The target is the bacterial ribonuclease VapC: MTRYLLDSNELINFARGREPFAIRIRDLLESGEEVGVSPVCVAEFLSNLPPERRSRWVELLLGLTVWPLSFEDGVQAGIYRYEAARSGRPLSTPDTLIAATAHRVNAIVVTENLKDFPMPGVRVMSLAEG

The starting design is a nanobody, numbered sequentially along its chain: QVQLQESGGGLVQAGGSLRLSCAASGRIYNHFVFGWFRQAPGTEREFVAAIKRSGDLSYYADSVKGRFTISIDKAKNTVYLQMNSLKPEDTAVYYCAAIDVLRGGDPLDYWGQGTQVTVSS

Computed backbone of the complex, before any changes:
Amino acid sequence: MTRYLLDSNELINFARGREPFAIRIRDLLESGEEVGVSPVCVAEFLSNLPPERRSRWVELLLGLTVWPLSFEDGVQAGIYRYEAARSGRPLSTPDTLIAATAHRVNAIVVTENLKDFPMPGVRVMSLAEG
Amino acid sequence: QVQLQESGGGLVQAGGSLRLSCAASGRIYNHFVFGWFRQAPGTEREFVAAIKRSGDLSYYADSVKGRFTISIDKAKNTVYLQMNSLKPEDTAVYYCAAIDVLRGGDPLDYWGQGTQVTVSS
């Protein structure tokens, strides 16, 4: 069983049924792989949606794995951000937290923005390649 | 497919408690989410609570937080709603739902027939 952590944009693609992302995420779930998100992704996902369907979106999120953030994730995210800044590649706190959680739970980060996840030891993939 | 049978409804005094049960049968997958919804006469059906099939994560409407608890017995495929500190405004038909989130943007919903809860002053 392989673990896949969706970044916020990928979660939106799944929730909106955007192809090829939705069918490829469905194929992972059907094959018995673990697909999930961090609370960072949940916050970003819900922040862009009107309240009328909020409960419906939360229902969808409950169907995925949700990996809680830890203190250790915060420490690792800080290290990722510090090291990236010294190499001239500023990273956002949300992306460093997503990466830190993925590293801790041994999950592959699923994103279409591969350049946002250069952190050492973090595996990354795109679903766009057809 | 999936069949849902609610039970445990009835008449209760304000401040009292009631426990609803929902027995699920059929093909139930790990990605299913179970929920409780309610509808008072002349209103739209509203969300009450939902729970991950594993039982370790749940979400509640603000109006019931701290008073209601959703839980699941995976071995029996039975979902519960413990309702405490009941108020007259909790009076409604309560529906159990199973939500197949496999398709993402187009989930499949399965519904029970509903059970009446009436809270008197």

All structures and outcomes described here come from computational models, and none has been checked by experiment.

Trial 1 introduces I99V in the binder's CDR3, which is predicted to diminish binding sharply. In the parent (the best design so far), I99 rests against target E59, whereas valine, one carbon shorter, only grazes E59 and R56. The extra reach of isoleucine appears to be needed to close this gap.

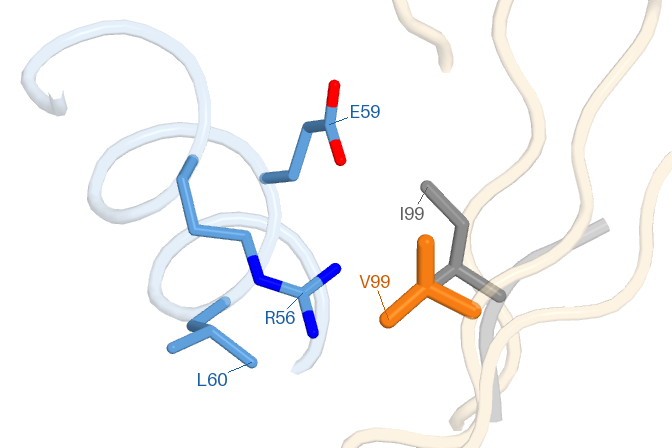
I99V beside target R56, E59 and L60, with the old side chain in gray, the new one in orange and target residues in blue. The close-ups each come from a single predicted structure, whose polar contacts are dashed; the discussion ignores those that don't recur across predictions.

Trial 2 pairs L57I in CDR2 with L102D in CDR3, and predicted affinity is far lower. In the parent, L57 lies against target L62 and V66, and L102 against target R26, L29 and E30. The variant cannot be placed reliably on the target. Branching nearer the backbone at 57 or a negative charge near E30 could be responsible, but the two are not separated.

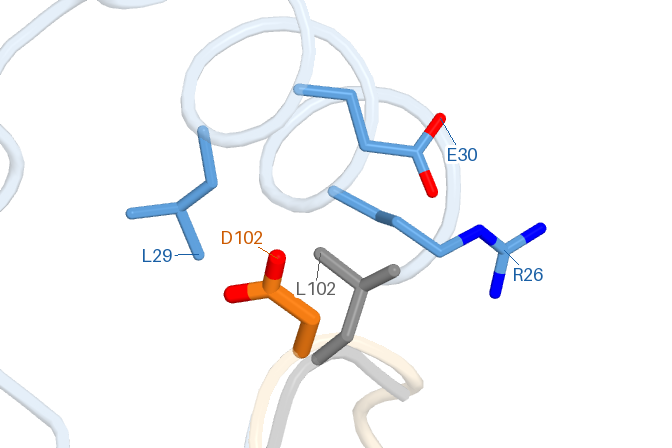
L102D with target R26, L29 and E30.

With I51M in CDR2, trial 3 underperforms the parent in silico by a wide margin. I51 makes only glancing contact with target L62, yet the methionine variant has no dependable binding mode. The contacts do not explain this. Position 51 usually faces a nanobody's core, so it may help support CDR2.

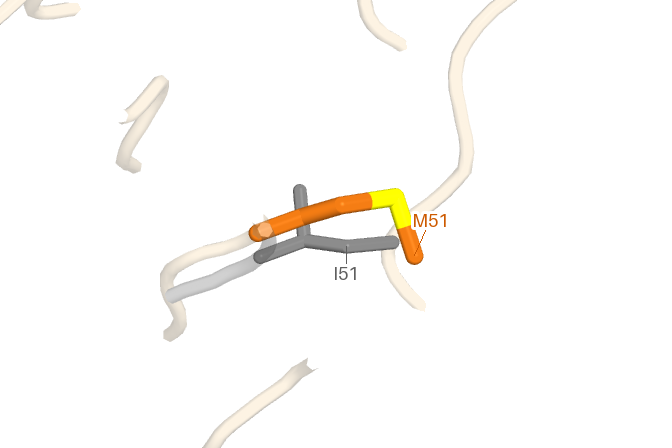
I51M, with no target residue near enough to be drawn.

Trial 4 combines L57F and Y59M, both in CDR2, and is predicted to diminish binding greatly. The parent sets L57 against target L62 and V66 and Y59 against target V58, while the variant's placement is uncertain. Both replacements are hydrophobic, which suggests that this nonpolar patch also demands the right shape, though either mutation could account for the loss.

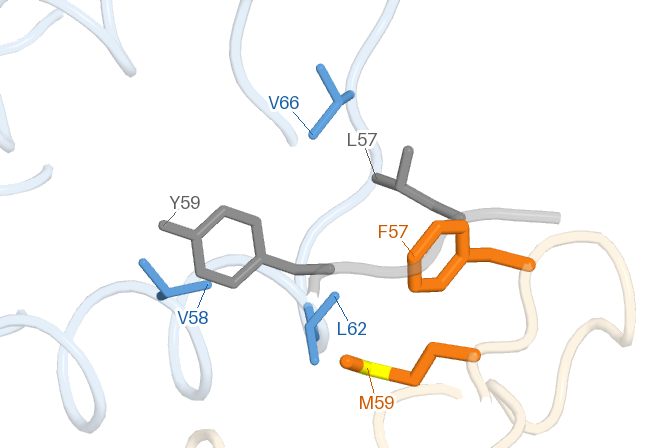
L57F and Y59M with target V58, L62 and V66.

In trial 5, Y59G and L102Y together give a much lower predicted affinity. Glycine removes the binder ring that covers target V58, and tyrosine puts a larger group where leucine meets target R26, L29 and E30. No convincing complex emerges, so a gap at one site cannot be distinguished from crowding at the other.

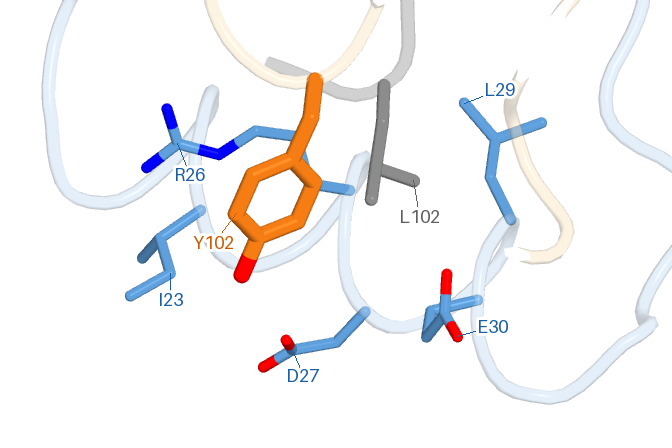
L102Y with target I23, R26, D27, L29 and E30.

Trial 6 makes F32Y in CDR1, which is predicted to boost binding. Neither phenylalanine nor tyrosine has a lasting contact with the target here, but binder K52 now leans against target L62. The added hydroxyl may act indirectly by adjusting the neighboring loops, although the contacts leave the mechanism open. F32Y is carried forward in the new parent.

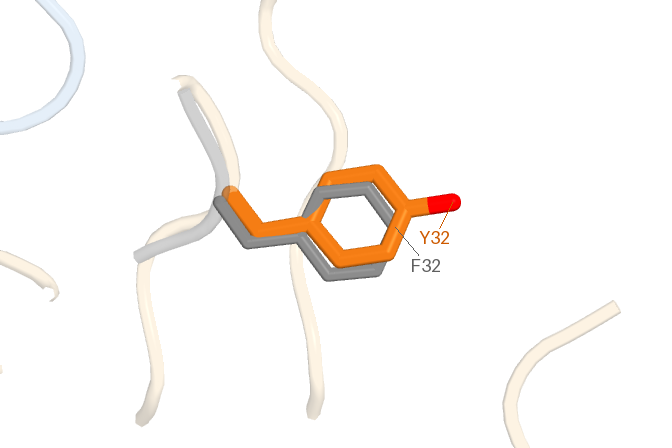
F32Y, with no target residue within drawing range.

Y59F, the CDR2 mutation in trial 7, leaves predicted affinity far below the parent's. Y59 in this parent lies against target S55 and V58, and without its hydroxyl the binder has no well-defined position on the target. The ring alone seems insufficient. A polar tip may suit the surroundings of S55, though no hydrogen bond from Y59 is identified.

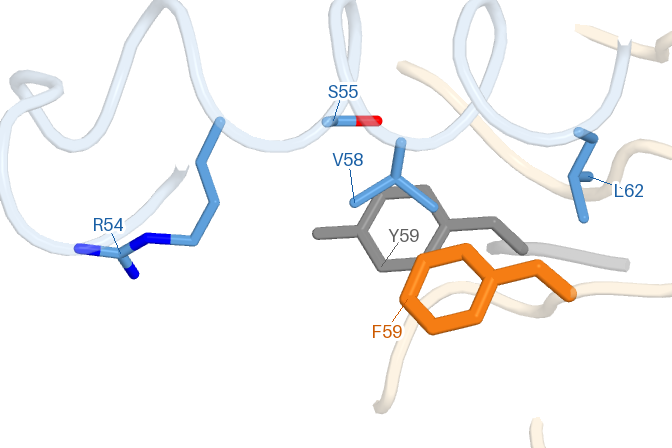
Y59F with target R54, S55, V58 and L62.

Trial 8 places L102P in CDR3 and underperforms badly in silico. Leucine contacts target R26, L29 and E30, but proline sits against F14, A15 and L60 instead. Binder Y29, H31 and V101 pick up contacts with target E30, L29 and F14, respectively, while binder K52, L57 and V101 lose theirs with target L62, V66 and G63. Proline's constrained backbone probably reshapes the loop and shifts the binder, and the new contacts do not seem to repay the lost ones.

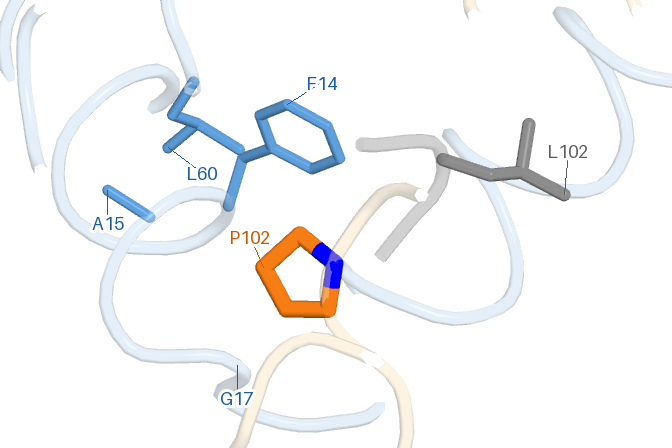
L102P with target F14, A15, G17 and L60, with the old binder superimposed on the new pose.

Trial 9 brings together K52W in CDR2 and G104V in CDR3, a pair predicted to diminish binding severely. In the parent, K52 touches target L62 and hydrogen-bonds to the backbone of L62 and L64, while G104 skims target F14, A15 and L60. The variant yields no reliable complex. Both mutations add bulk close to the target, and valine also restricts a flexible loop position, so either could spoil the fit.

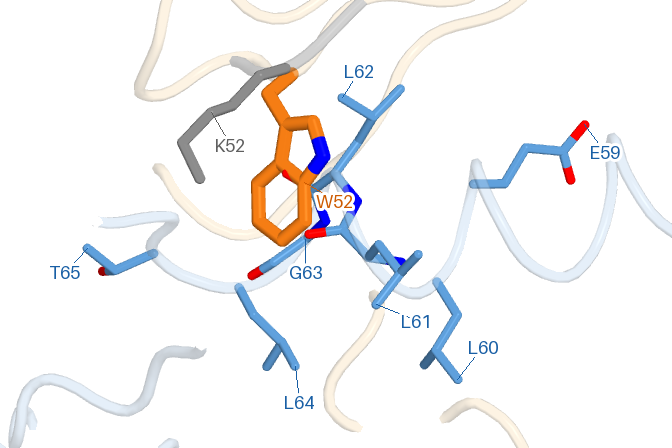
K52W with target residues E59 through T65, with the variant superimposed on the parent's pose.

For trial 10, I51L in CDR2 plus V101H in CDR3, predicted affinity is much lower. The parent's V101 nestles against target L60 and G63, and I51 only brushes target L62. How the variant would bind is unresolved. A larger, more polar histidine may fit poorly in valine's place, but the earlier result with I51M makes position 51 a suspect too.

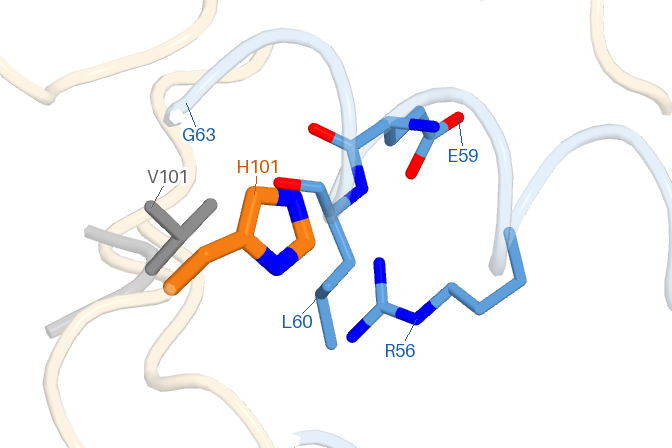
V101H with target R56, E59, L60 and G63.

Trial 11 tests R103G in CDR3, which strongly underperforms the parent in silico. Binder R103 sits near target R26, bringing two positive charges together. Glycine removes that repulsion but keeps no stable contact with the target. Losing the charge is evidently not enough, perhaps because a third consecutive glycine leaves the loop too flexible.

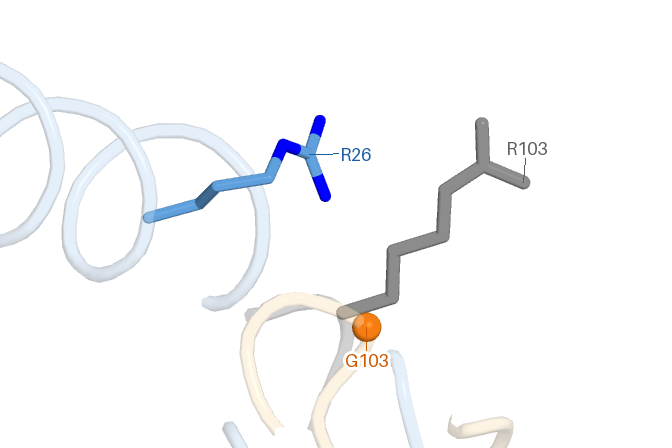
R103G with target R26.

The CDR3 mutations L102S and R103Y of trial 12 are together predicted to boost binding. Serine retains leucine's contacts with target R26 and L29 but gives up E30. Y103 lies against R26 and hydrogen-bonds to it, replacing a like-charge pairing, and binder H31 gains a contact with target L29. A neutral aromatic ring is a natural partner for arginine, but neither mutation is tested alone, so the gain belongs to the pair. Both join F32Y in the parent.

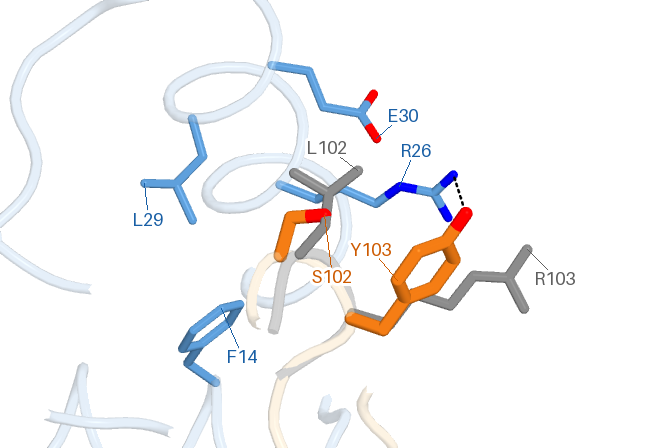
L102S and R103Y with target F14, R26, L29 and E30.

Trial 13 introduces K52N in CDR2, and predicted affinity is higher. Asparagine still touches target L62 but lacks lysine's hydrogen bonds to the backbone of L62 and L64, so the contacts alone do not account for the gain. A short, neutral side chain may cost less to bury than a long, charged one. K52N is kept in the parent.

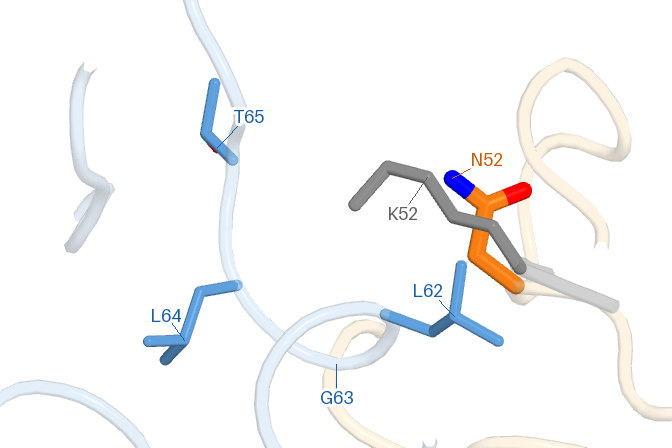
K52N with target L62, G63, L64 and T65.

With P107S in CDR3, trial 14 performs about as well as the parent in silico. Proline rests against target R56, whereas the serine variant reaches R56 through a backbone hydrogen bond. One interaction seems to offset the other, and the parent keeps P107.

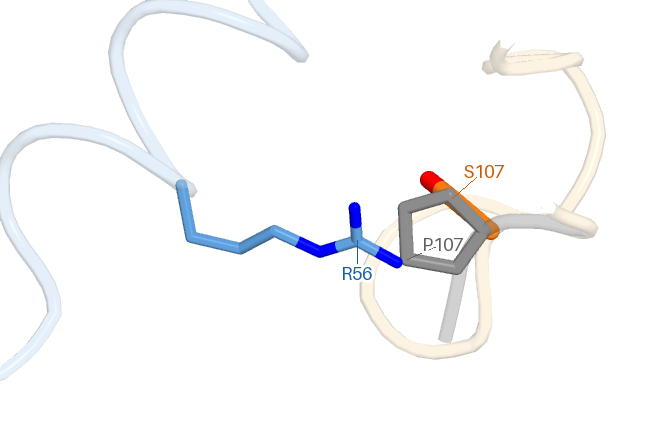
P107S with target R56.

Trial 15 puts P107L at the same position, and predicted affinity is essentially unchanged. Leucine preserves the contact with target R56 and extends to L60. The added nonpolar contact brings no clear benefit, which suggests a tolerant position, and the mutation is not adopted.

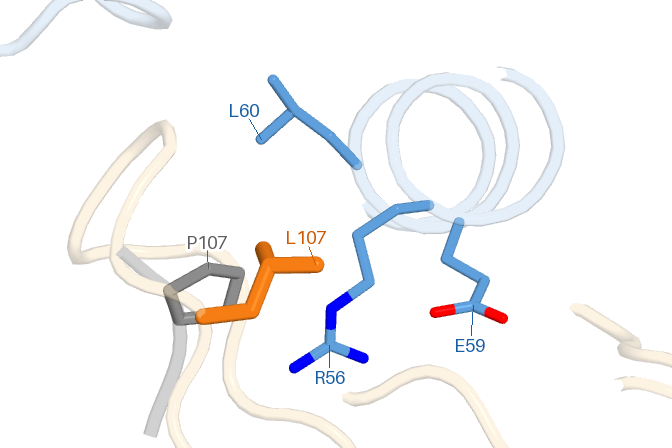
P107L with target R56, E59 and L60.

In trial 16, V33W in CDR1 is predicted to diminish binding drastically. The parent's V33 sits directly against target L62, and the tryptophan variant finds no trustworthy placement. The large indole ring probably cannot fit in a space that suits valine, so the parent keeps V33.

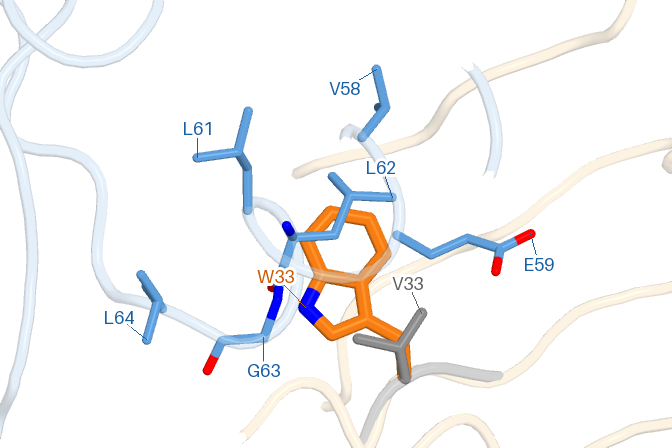
V33W with target V58, E59 and L61 through L64, with the variant superimposed on the parent's pose.

The best design overall comes from trial 13 and carries F32Y, K52N, L102S and R103Y. Its interface is modelled with confidence, and its predicted affinity is far higher than the starting design's.

Its sequence is: QVQLQESGGGLVQAGGSLRLSCAASGRIYNHYVFGWFRQAPGTEREFVAAINRSGDLSYYADSVKGRFTISIDKAKNTVYLQMNSLKPEDTAVYYCAAIDVSYGGDPLDYWGQGTQVTVSS

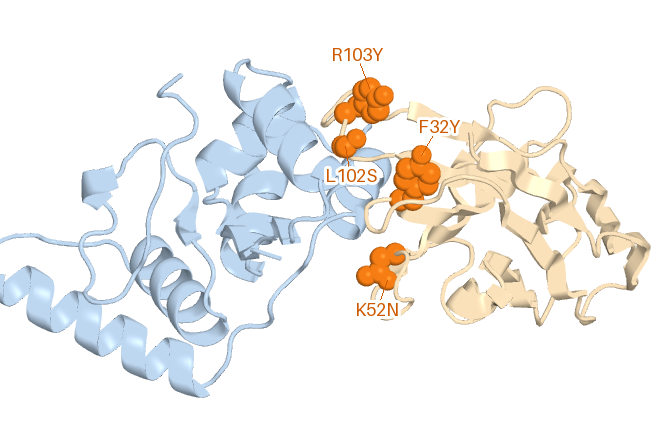
The whole final complex, with the target in pale blue, the binder in pale orange and side chains that differ from the start as orange spheres.

Against VapC, the predictions favor a close fit along the helix running from target R54 to G63. On the binder, this means compact V33 and N52 against target L62, isoleucine rather than valine at 99 against target E59, and tyrosine rather than phenylalanine at 59 against target S55 and V58. Binder V101 covers target L60 and G63, and binder L57 meets target V66, though these two are varied only in combination. Binder F47, against target S55 and E59, and binder D109, in a salt bridge with target R56, also contribute contacts but are never varied.

At the neighboring patch, the models prefer a small serine at binder 102 together with a neutral aromatic tyrosine at 103, both against target R26. Binder H31 contacts target L29 and E30, and G105 forms a backbone-to-backbone hydrogen bond with target A15. Tyrosine is favored at binder 32 despite having no lasting target contact, while 107 accepts proline, serine or leucine about equally.

The predictions argue against tryptophan at binder 33, methionine at 51, proline at 102 and glycine at 103. Added bulk at 52, 57, 101 or 104 also warrants caution, although that evidence comes only from paired mutations.